# Antibody variants against an Alteromonadales FeoA-like protein

The target was the ferrous iron transporter FeoA-like domain-containing protein from Alteromonadales: MTLWELNKGETANVSHLWEHLDDSVSTRLVEMGFETDQNITCLRRSVFAGPLVIQIGDCVYSLEQKIAEQIFISTQETIS

The starting antibody Fv, numbered sequentially along each of its heavy and light chains, was: VH: QVQLQESGPGLVKPSETLSLTCTVSGFLVSSSSWHWVRQAPGKGLEWLGVIYSDGYTTYNTPFTSRLTISVDTSKNQFSLKLSSVTAADTAVYYCARGDGSALAHWGQGTLVTVSS VL: EIVLTQSPDFQSVTPKEKVTITCRASQSVLRMLHWYQQKPDQSPKLLIKHASTLESGIPSRFSGSGSGTDFTLTINSLEAEDAATYYCQQRFRGKVTFGQGTKLEIK

This is the structural model for those sequences.
Amino acid sequence: MTLWELNKGETANVSHLWEHLDDSVSTRLVEMGFETDQNITCLRRSVFAGPLVIQIGDCVYSLEQKIAEQIFISTQETIS
Amino acid sequence: QVQLQESGPGLVKPSETLSLTCTVSGFLVSSSSWHWVRQAPGKGLEWLGVIYSDGYTTYNTPFTSRLTISVDTSKNQFSLKLSSVTAADTAVYYCARGDGSALAHWGQGTLVTVSS
Amino acid sequence: EIVLTQSPDFQSVTPKEKVTITCRASQSVLRMLHWYQQKPDQSPKLLIKHASTLESGIPSRFSGSGSGTDFTLTINSLEAEDAATYYCQQRFRGKVTFGQGTKLEIK
Repeated sequence: MTLWELNKGETANVSHLWEHLDDSVSTRLVEMGFETDQNITCLRRSVFAGPLVIQIGDCVYSLEQKIAEQIFISTQETIS
Repeated sequence: QVQLQESGPGLVKPSETLSLTCTVSGFLVSSSSWHWVRQAPGKGLEWLGVIYSDGYTTYNTPFTSRLTISVDTSKNQFSLKLSSVTAADTAVYYCARGDGSALAHWGQGTLVTVSS
Repeated sequence: EIVLTQSPDFQSVTPKEKVTITCRASQSVLRMLHWYQQKPDQSPKLLIKHASTLESGIPSRFSGSGSGTDFTLTINSLEAEDAATYYCQQRFRGKVTFGQGTKLEIK
């Protein structure tokens, strides 16, 4: 499952970045906070496949579909 | 809070499969990444691999053909299987919880000796 | 593969002295460099995350610095209990590597 599939109001944990990402893109994403196990919340989705707005810690980012599809996530399960 | 405990046989015969289990308490195994690291007697730390919260695995290059890491969510455990072992696989094996790019919580380690 | 080279391999140190251990990465790991302490017959213990962030419960005499390729672990006023082997570790592109270790002894 990729970050692009995360719906408004949902949270997930980063699993990993696509293994074949260009080094400059990977470096940028790590600098933005996309680390393994990092919690991410989807704040908004654009209607026409425009940017995804997400929250990582105290930061908010707008991501294009191409980038969000290269970030793998695991959705949180309900804890009893 | 978070506790990890390795378990499994301490002696394995050459050419057989080394099998270890890490039991996790204080945290859901489905909510983190989990690592195996080993240390041969008198040597440094050698990372073996990781299983991510979505079930994806990444292994250290020398082990890609022999290593399997898996999760059992019903038992809150993750496991290591290393096939075709030799004396070079004799080591203390540690399980650890991932915390971003660091390994924050470690088990006590279990010695596995490969000997006929 | 990203290689981490520690210096020195071994150091015999008098209590109360300042100790500096270095870790050099073969390529930039940003600040994704972490330090561990391992005492004899014990598992490694995380001391410092992201080059300089001290883990909870770790004495303030430990500090870390650096970014990119050059990193330093400092122990201000060494205590006898600090006799251990110290490892640096990175995980920039998904695979973990450790430095070869630096063993500290008292005296």

All structures and binding outcomes were computed, not measured, and reflect how a prediction model rated each variant's interface.

## Heavy S53T and D99S

Heavy S53, in CDR-H2, made a backbone hydrogen bond to target S74, while heavy D99, in CDR-H3, only grazed target D37. The double mutant ranked better and became the running best.

Both new residues made only light contact. Heavy G100 gained a backbone hydrogen bond to target D37, and light L30 and F92 gained packing against target E31 and V30, although heavy S33 and D54 lost their hydrogen bonds. Removing a negative charge beside target D37 may have helped, but neither change was tested alone.

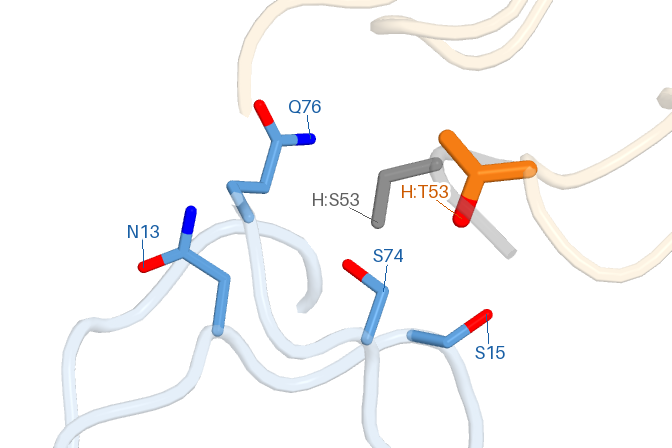
Heavy S53T is shown with the old side chain in gray, the new one in orange, and target N13, S15, S74 and Q76 in blue. Each close-up shows one of several predicted models, with close polar atoms joined by dashes; the text follows the consensus of the predictions, so the two can differ.

## Heavy D54L and light M32L

Heavy D54 now brushed target S15, H16 and F72, and light M32, in CDR-L1, rested against target V30 and E35. Replacing both with leucine gave a far poorer predicted binder, which was set aside.

The model could not place this mutant reliably. The loss of either a polar carboxylate or a flexible, unbranched methionine could have been responsible.

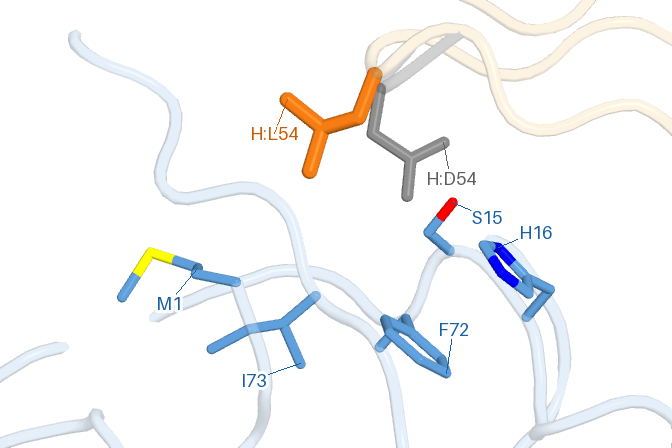
Heavy D54L is overlaid on the earlier design's pose, with target M1, S15, H16, F72 and I73.

## Heavy S99W and light F92Y

Heavy S99 lay at the edge of target D37, and light F92, in CDR-L3, packed against target T27 and V30. With tryptophan and tyrosine in their respective places, the mutant was inferior by the score and was dropped.

Heavy W99 still made little contact, and light Y92 traded its packing for a hydrogen bond to target T27. Heavy G100 and S101 lost hydrogen bonds to target D37 and E35, while heavy S33 and D54 regained theirs. The added bulk may have shifted CDR-H3 along this acidic loop.

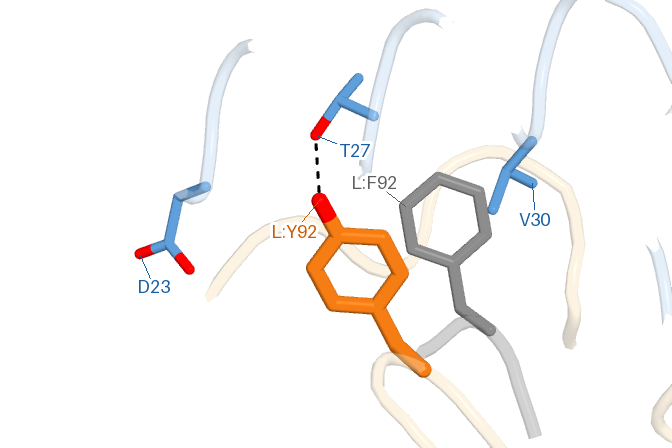
Light F92Y is shown with target D23, T27 and V30.

## Heavy T53S and D54S

Two neighboring residues became serine: heavy T53, which skimmed target S15, S74 and Q76, and heavy D54, which skimmed target S15, H16 and F72. The mutant ranked far worse than the running best.

No dependable binding pose emerged. Because the starting design had accommodated serine at heavy 53, suspicion fell more on the loss of the aspartate.

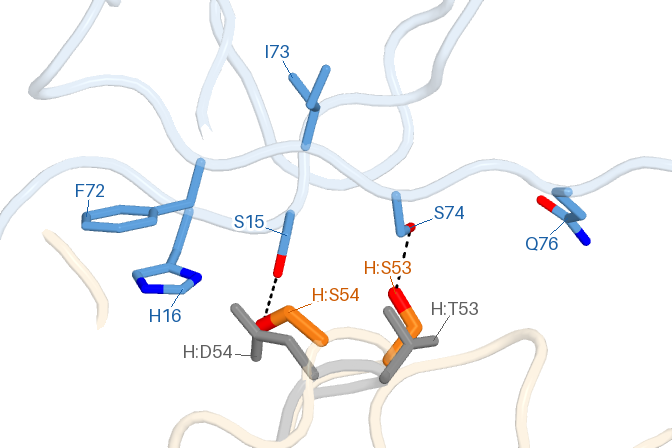
Heavy T53S and D54S appear with target S15, H16, F72, I73, S74 and Q76.

## Heavy D54G and Y56H

Glycine replaced the lightly engaged heavy D54, and histidine replaced heavy Y56, which lay against target H16 and hydrogen-bonded to E19. The pair was predicted to be severely damaging and was not kept.

The modelled complex was too uncertain to interpret. Glycine may have loosened CDR-H2, and histidine may have been too short to reproduce the bond made by tyrosine.

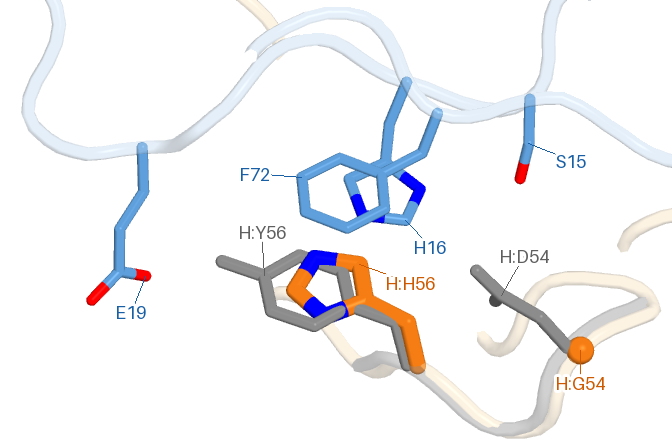
Heavy D54G and Y56H are laid onto the earlier design's pose, beside target S15, H16, E19 and F72.

## Heavy T53L

Heavy T53, in marginal contact with target S15, S74 and Q76, was changed alone to leucine. This was computed to be unfavorable, so threonine stayed.

Leucine reached target N13, V14, D37, S74 and Q76 without settling firmly on any. Heavy D54 and light R93 gained hydrogen bonds to target S15 and S26, respectively, so the contacts did not explain the decline.

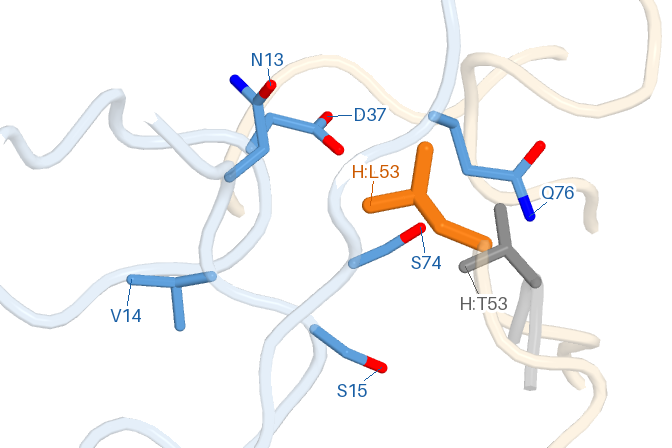
Heavy T53L is shown among target N13, V14, S15, D37, S74 and Q76.

## Heavy D54W and Y56T

Tryptophan took the place of heavy D54, on the fringe of target S15, H16 and F72, and threonine that of heavy Y56, the partner of target H16 and E19. The mutant was far inferior by the score, and the running best stood.

It could not be positioned with confidence. Crowding at heavy 54 and loss of tyrosine's ring and reach at heavy 56 were both plausible causes.

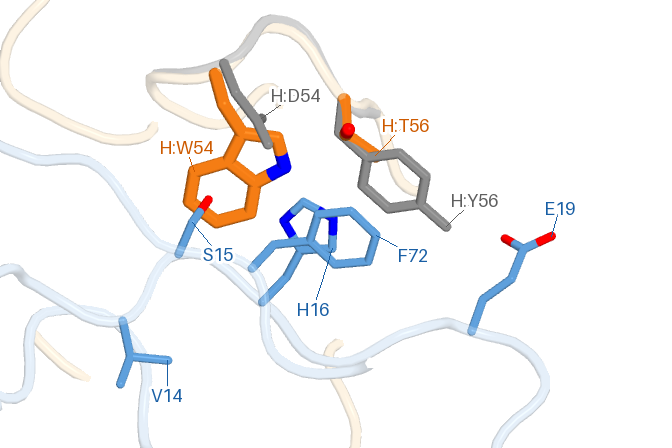
Heavy D54W and Y56T are superimposed on the earlier design's pose, with target V14, S15, H16, E19 and F72.

## Heavy T53H and G100Y

Heavy T53, still grazing target S15, S74 and Q76, became histidine. Heavy G100, which held target D37 through a backbone hydrogen bond, became tyrosine. This mutant was a better predicted binder, and both changes were carried forward.

Heavy H53 hydrogen-bonded to target S15 and packed against S74. Heavy Y100 preserved the backbone bond and added packing against target E35 and D37, while light R93 came to rest on target S26. Both rings probably filled unused space, although this mutant could not apportion the credit.

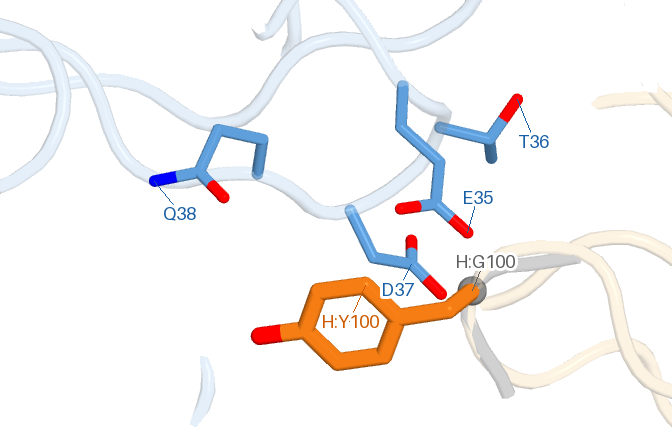
Heavy G100Y is shown with target E35, T36, D37 and Q38.

## Light F92L

Light F92, whose ring lay against T27 and V30 of the target helix, was changed to leucine. The change was predicted to be advantageous and joined the running best.

Leucine retained only the packing against target T27, so added contacts did not account for the gain. A smaller hydrophobic side chain may simply have fitted more comfortably beside the helix.

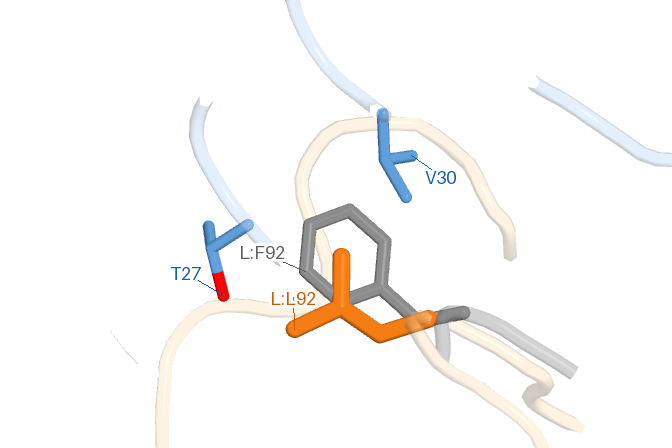
Light F92L appears beside target T27 and V30.

## Heavy S101Y

Heavy S101 engaged target E35 through packing and both backbone and side-chain hydrogen bonds. A tyrosine here was computed to be highly unfavorable, and serine was retained.

The prediction yielded no trustworthy arrangement of the complex. Serine's short side chain probably allowed a close approach to the carboxylate that a large ring obstructed.

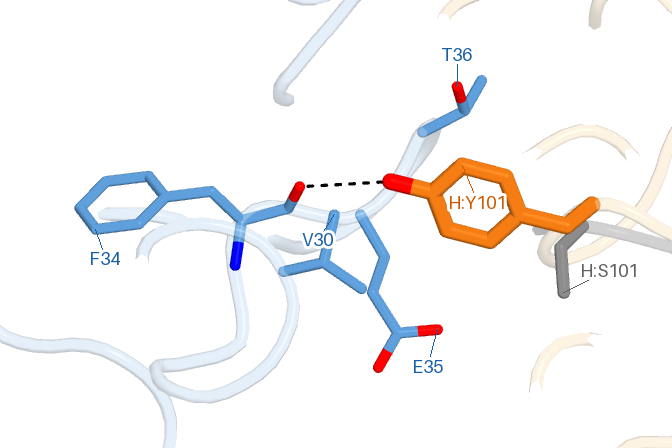
Heavy S101Y is shown with target V30, F34, E35 and T36.

## Heavy H53F and light R91G

Phenylalanine replaced heavy H53, whose only firm contact was now target S74, and glycine replaced light R91, which brushed target T36. The mutant ranked worse and was discarded.

Heavy F53 spread across target N13, S15 and S74, while light G91 made no lasting contact. Despite gains elsewhere, heavy S101 and light H50 lost packing against target E35, as did light L92 against T27. The arginine may have supported the surrounding loops, but its effect could not be separated from that of the new ring.

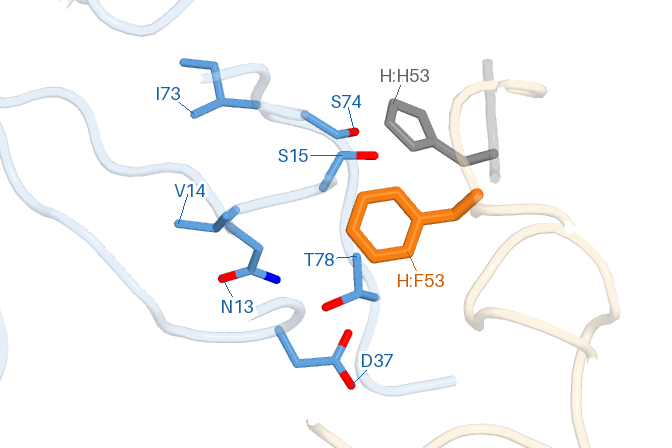
Heavy H53F is drawn with target N13, V14, S15, D37, I73, S74 and T78.

## Light L30Y

Light L30, in CDR-L1, sat against V30 and E31 of the target helix. Changing it to tyrosine produced a much poorer predicted binder, so leucine remained.

With no reliable pose, the cause could only be inferred: a long, rigid ring may not have fitted where leucine did.

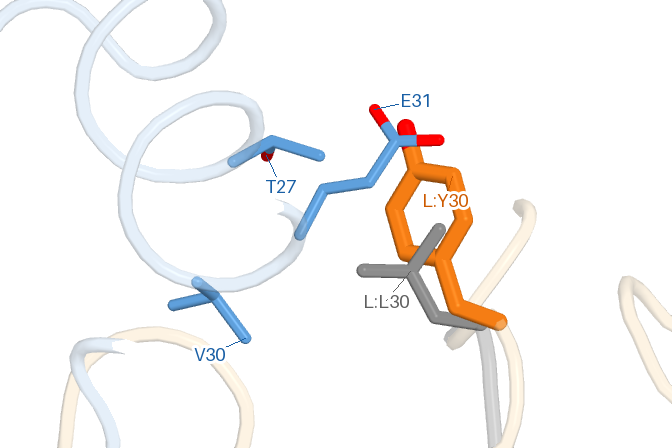
Light L30Y is placed on the earlier design's pose, next to target T27, V30 and E31.

## Heavy H53L

Heavy H53, resting on target S74, was changed to leucine. The change was predicted to be tolerated, ranking about level with the running best, which kept its histidine.

Leucine preserved the same packing, suggesting that histidine's polar ring was dispensable here. Leucine had earlier ranked below threonine, but that comparison preceded heavy Y100 and light L92.

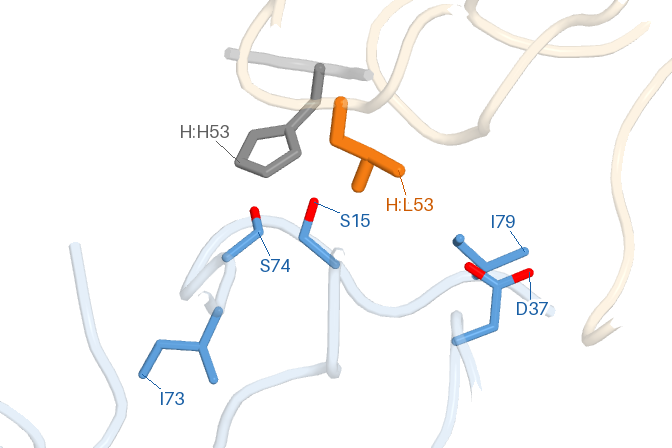
Heavy H53L is shown with target S15, D37, I73, S74 and I79.

## Heavy Y100N

Heavy Y100 covered target E35 and D37 and made a backbone hydrogen bond to the latter. With asparagine in its place, the mutant ranked far worse and was not adopted.

Asparagine kept that bond and added another to the backbone of target T36, but the packing disappeared. The ring's broad surface therefore seemed to matter more than an extra polar contact.

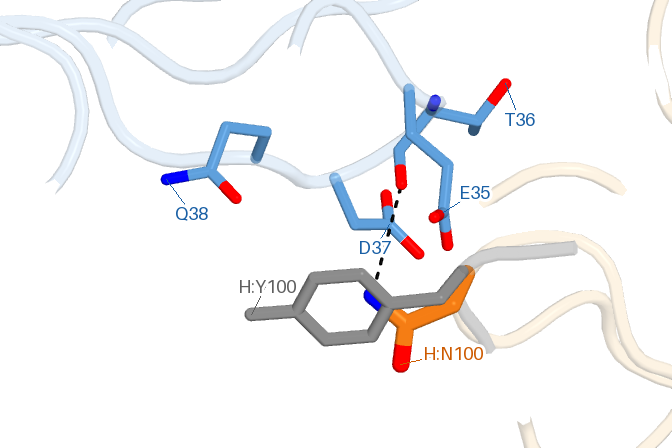
Heavy Y100N appears with target E35, T36, D37 and Q38.

## Light L92W

Light L92, which leaned on target T27, was enlarged to tryptophan. This was predicted to be strongly damaging, and leucine was kept.

Tryptophan still met target T27. Neighboring light R93, however, exchanged its contacts with target S26 and T27 for hydrogen bonds to the backbone of E19 and L21, and heavy Y100 gained packing against target Q38. The large ring probably displaced CDR-L3, consistent with leucine's advantage over phenylalanine.

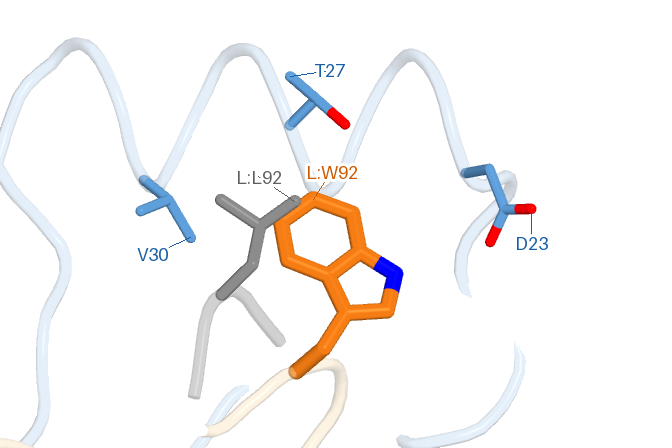
Light L92W is shown with target D23, T27 and V30.

## The final design and the target's preferences

The best design overall carried heavy S53H, D99S and G100Y with light F92L. It ranked far better than the start, and its interface was predicted with confidence.

Its sequence was: VH: QVQLQESGPGLVKPSETLSLTCTVSGFLVSSSSWHWVRQAPGKGLEWLGVIYHDGYTTYNTPFTSRLTISVDTSKNQFSLKLSSVTAADTAVYYCARGSYSALAHWGQGTLVTVSS VL: EIVLTQSPDFQSVTPKEKVTITCRASQSVLRMLHWYQQKPDQSPKLLIKHASTLESGIPSRFSGSGSGTDFTLTINSLEAEDAATYYCQQRLRGKVTFGQGTKLEIK

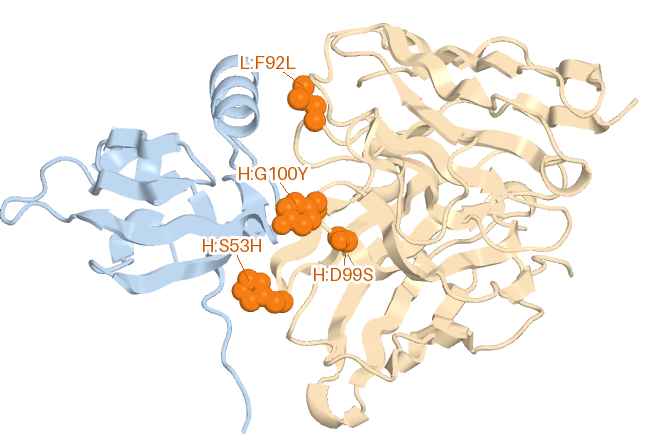
The whole final complex is shown with the target in pale blue, the binder in pale orange, and the side chains that differ from the start as orange spheres.

At the target's acidic E35–D37 loop, the predictions favored a broad aromatic side chain at heavy 100 beside a small hydrogen-bonding serine at heavy 101. Light M32 and H50 completed the contacts around target E35. A neutral serine at heavy 99 was compatible with this arrangement, though never tested alone.

Along the target helix, they favored leucine-sized hydrophobic residues at light 30 and 92, with light R93 forming a salt bridge to target D23 and a hydrogen bond to T27. Around target S15, H16 and E19, heavy Y52 and Y56 supplied aromatic packing and a hydrogen bond, while either histidine or leucine at heavy 53 served against target S74.

The predictions argued against large rings at heavy 101, light 30 and light 92, and against trading heavy Y100 for a small polar residue. Heavy D54 also appeared safest left alone: despite its slight contact, every mutant lacking it ranked far worse, although each carried a second change.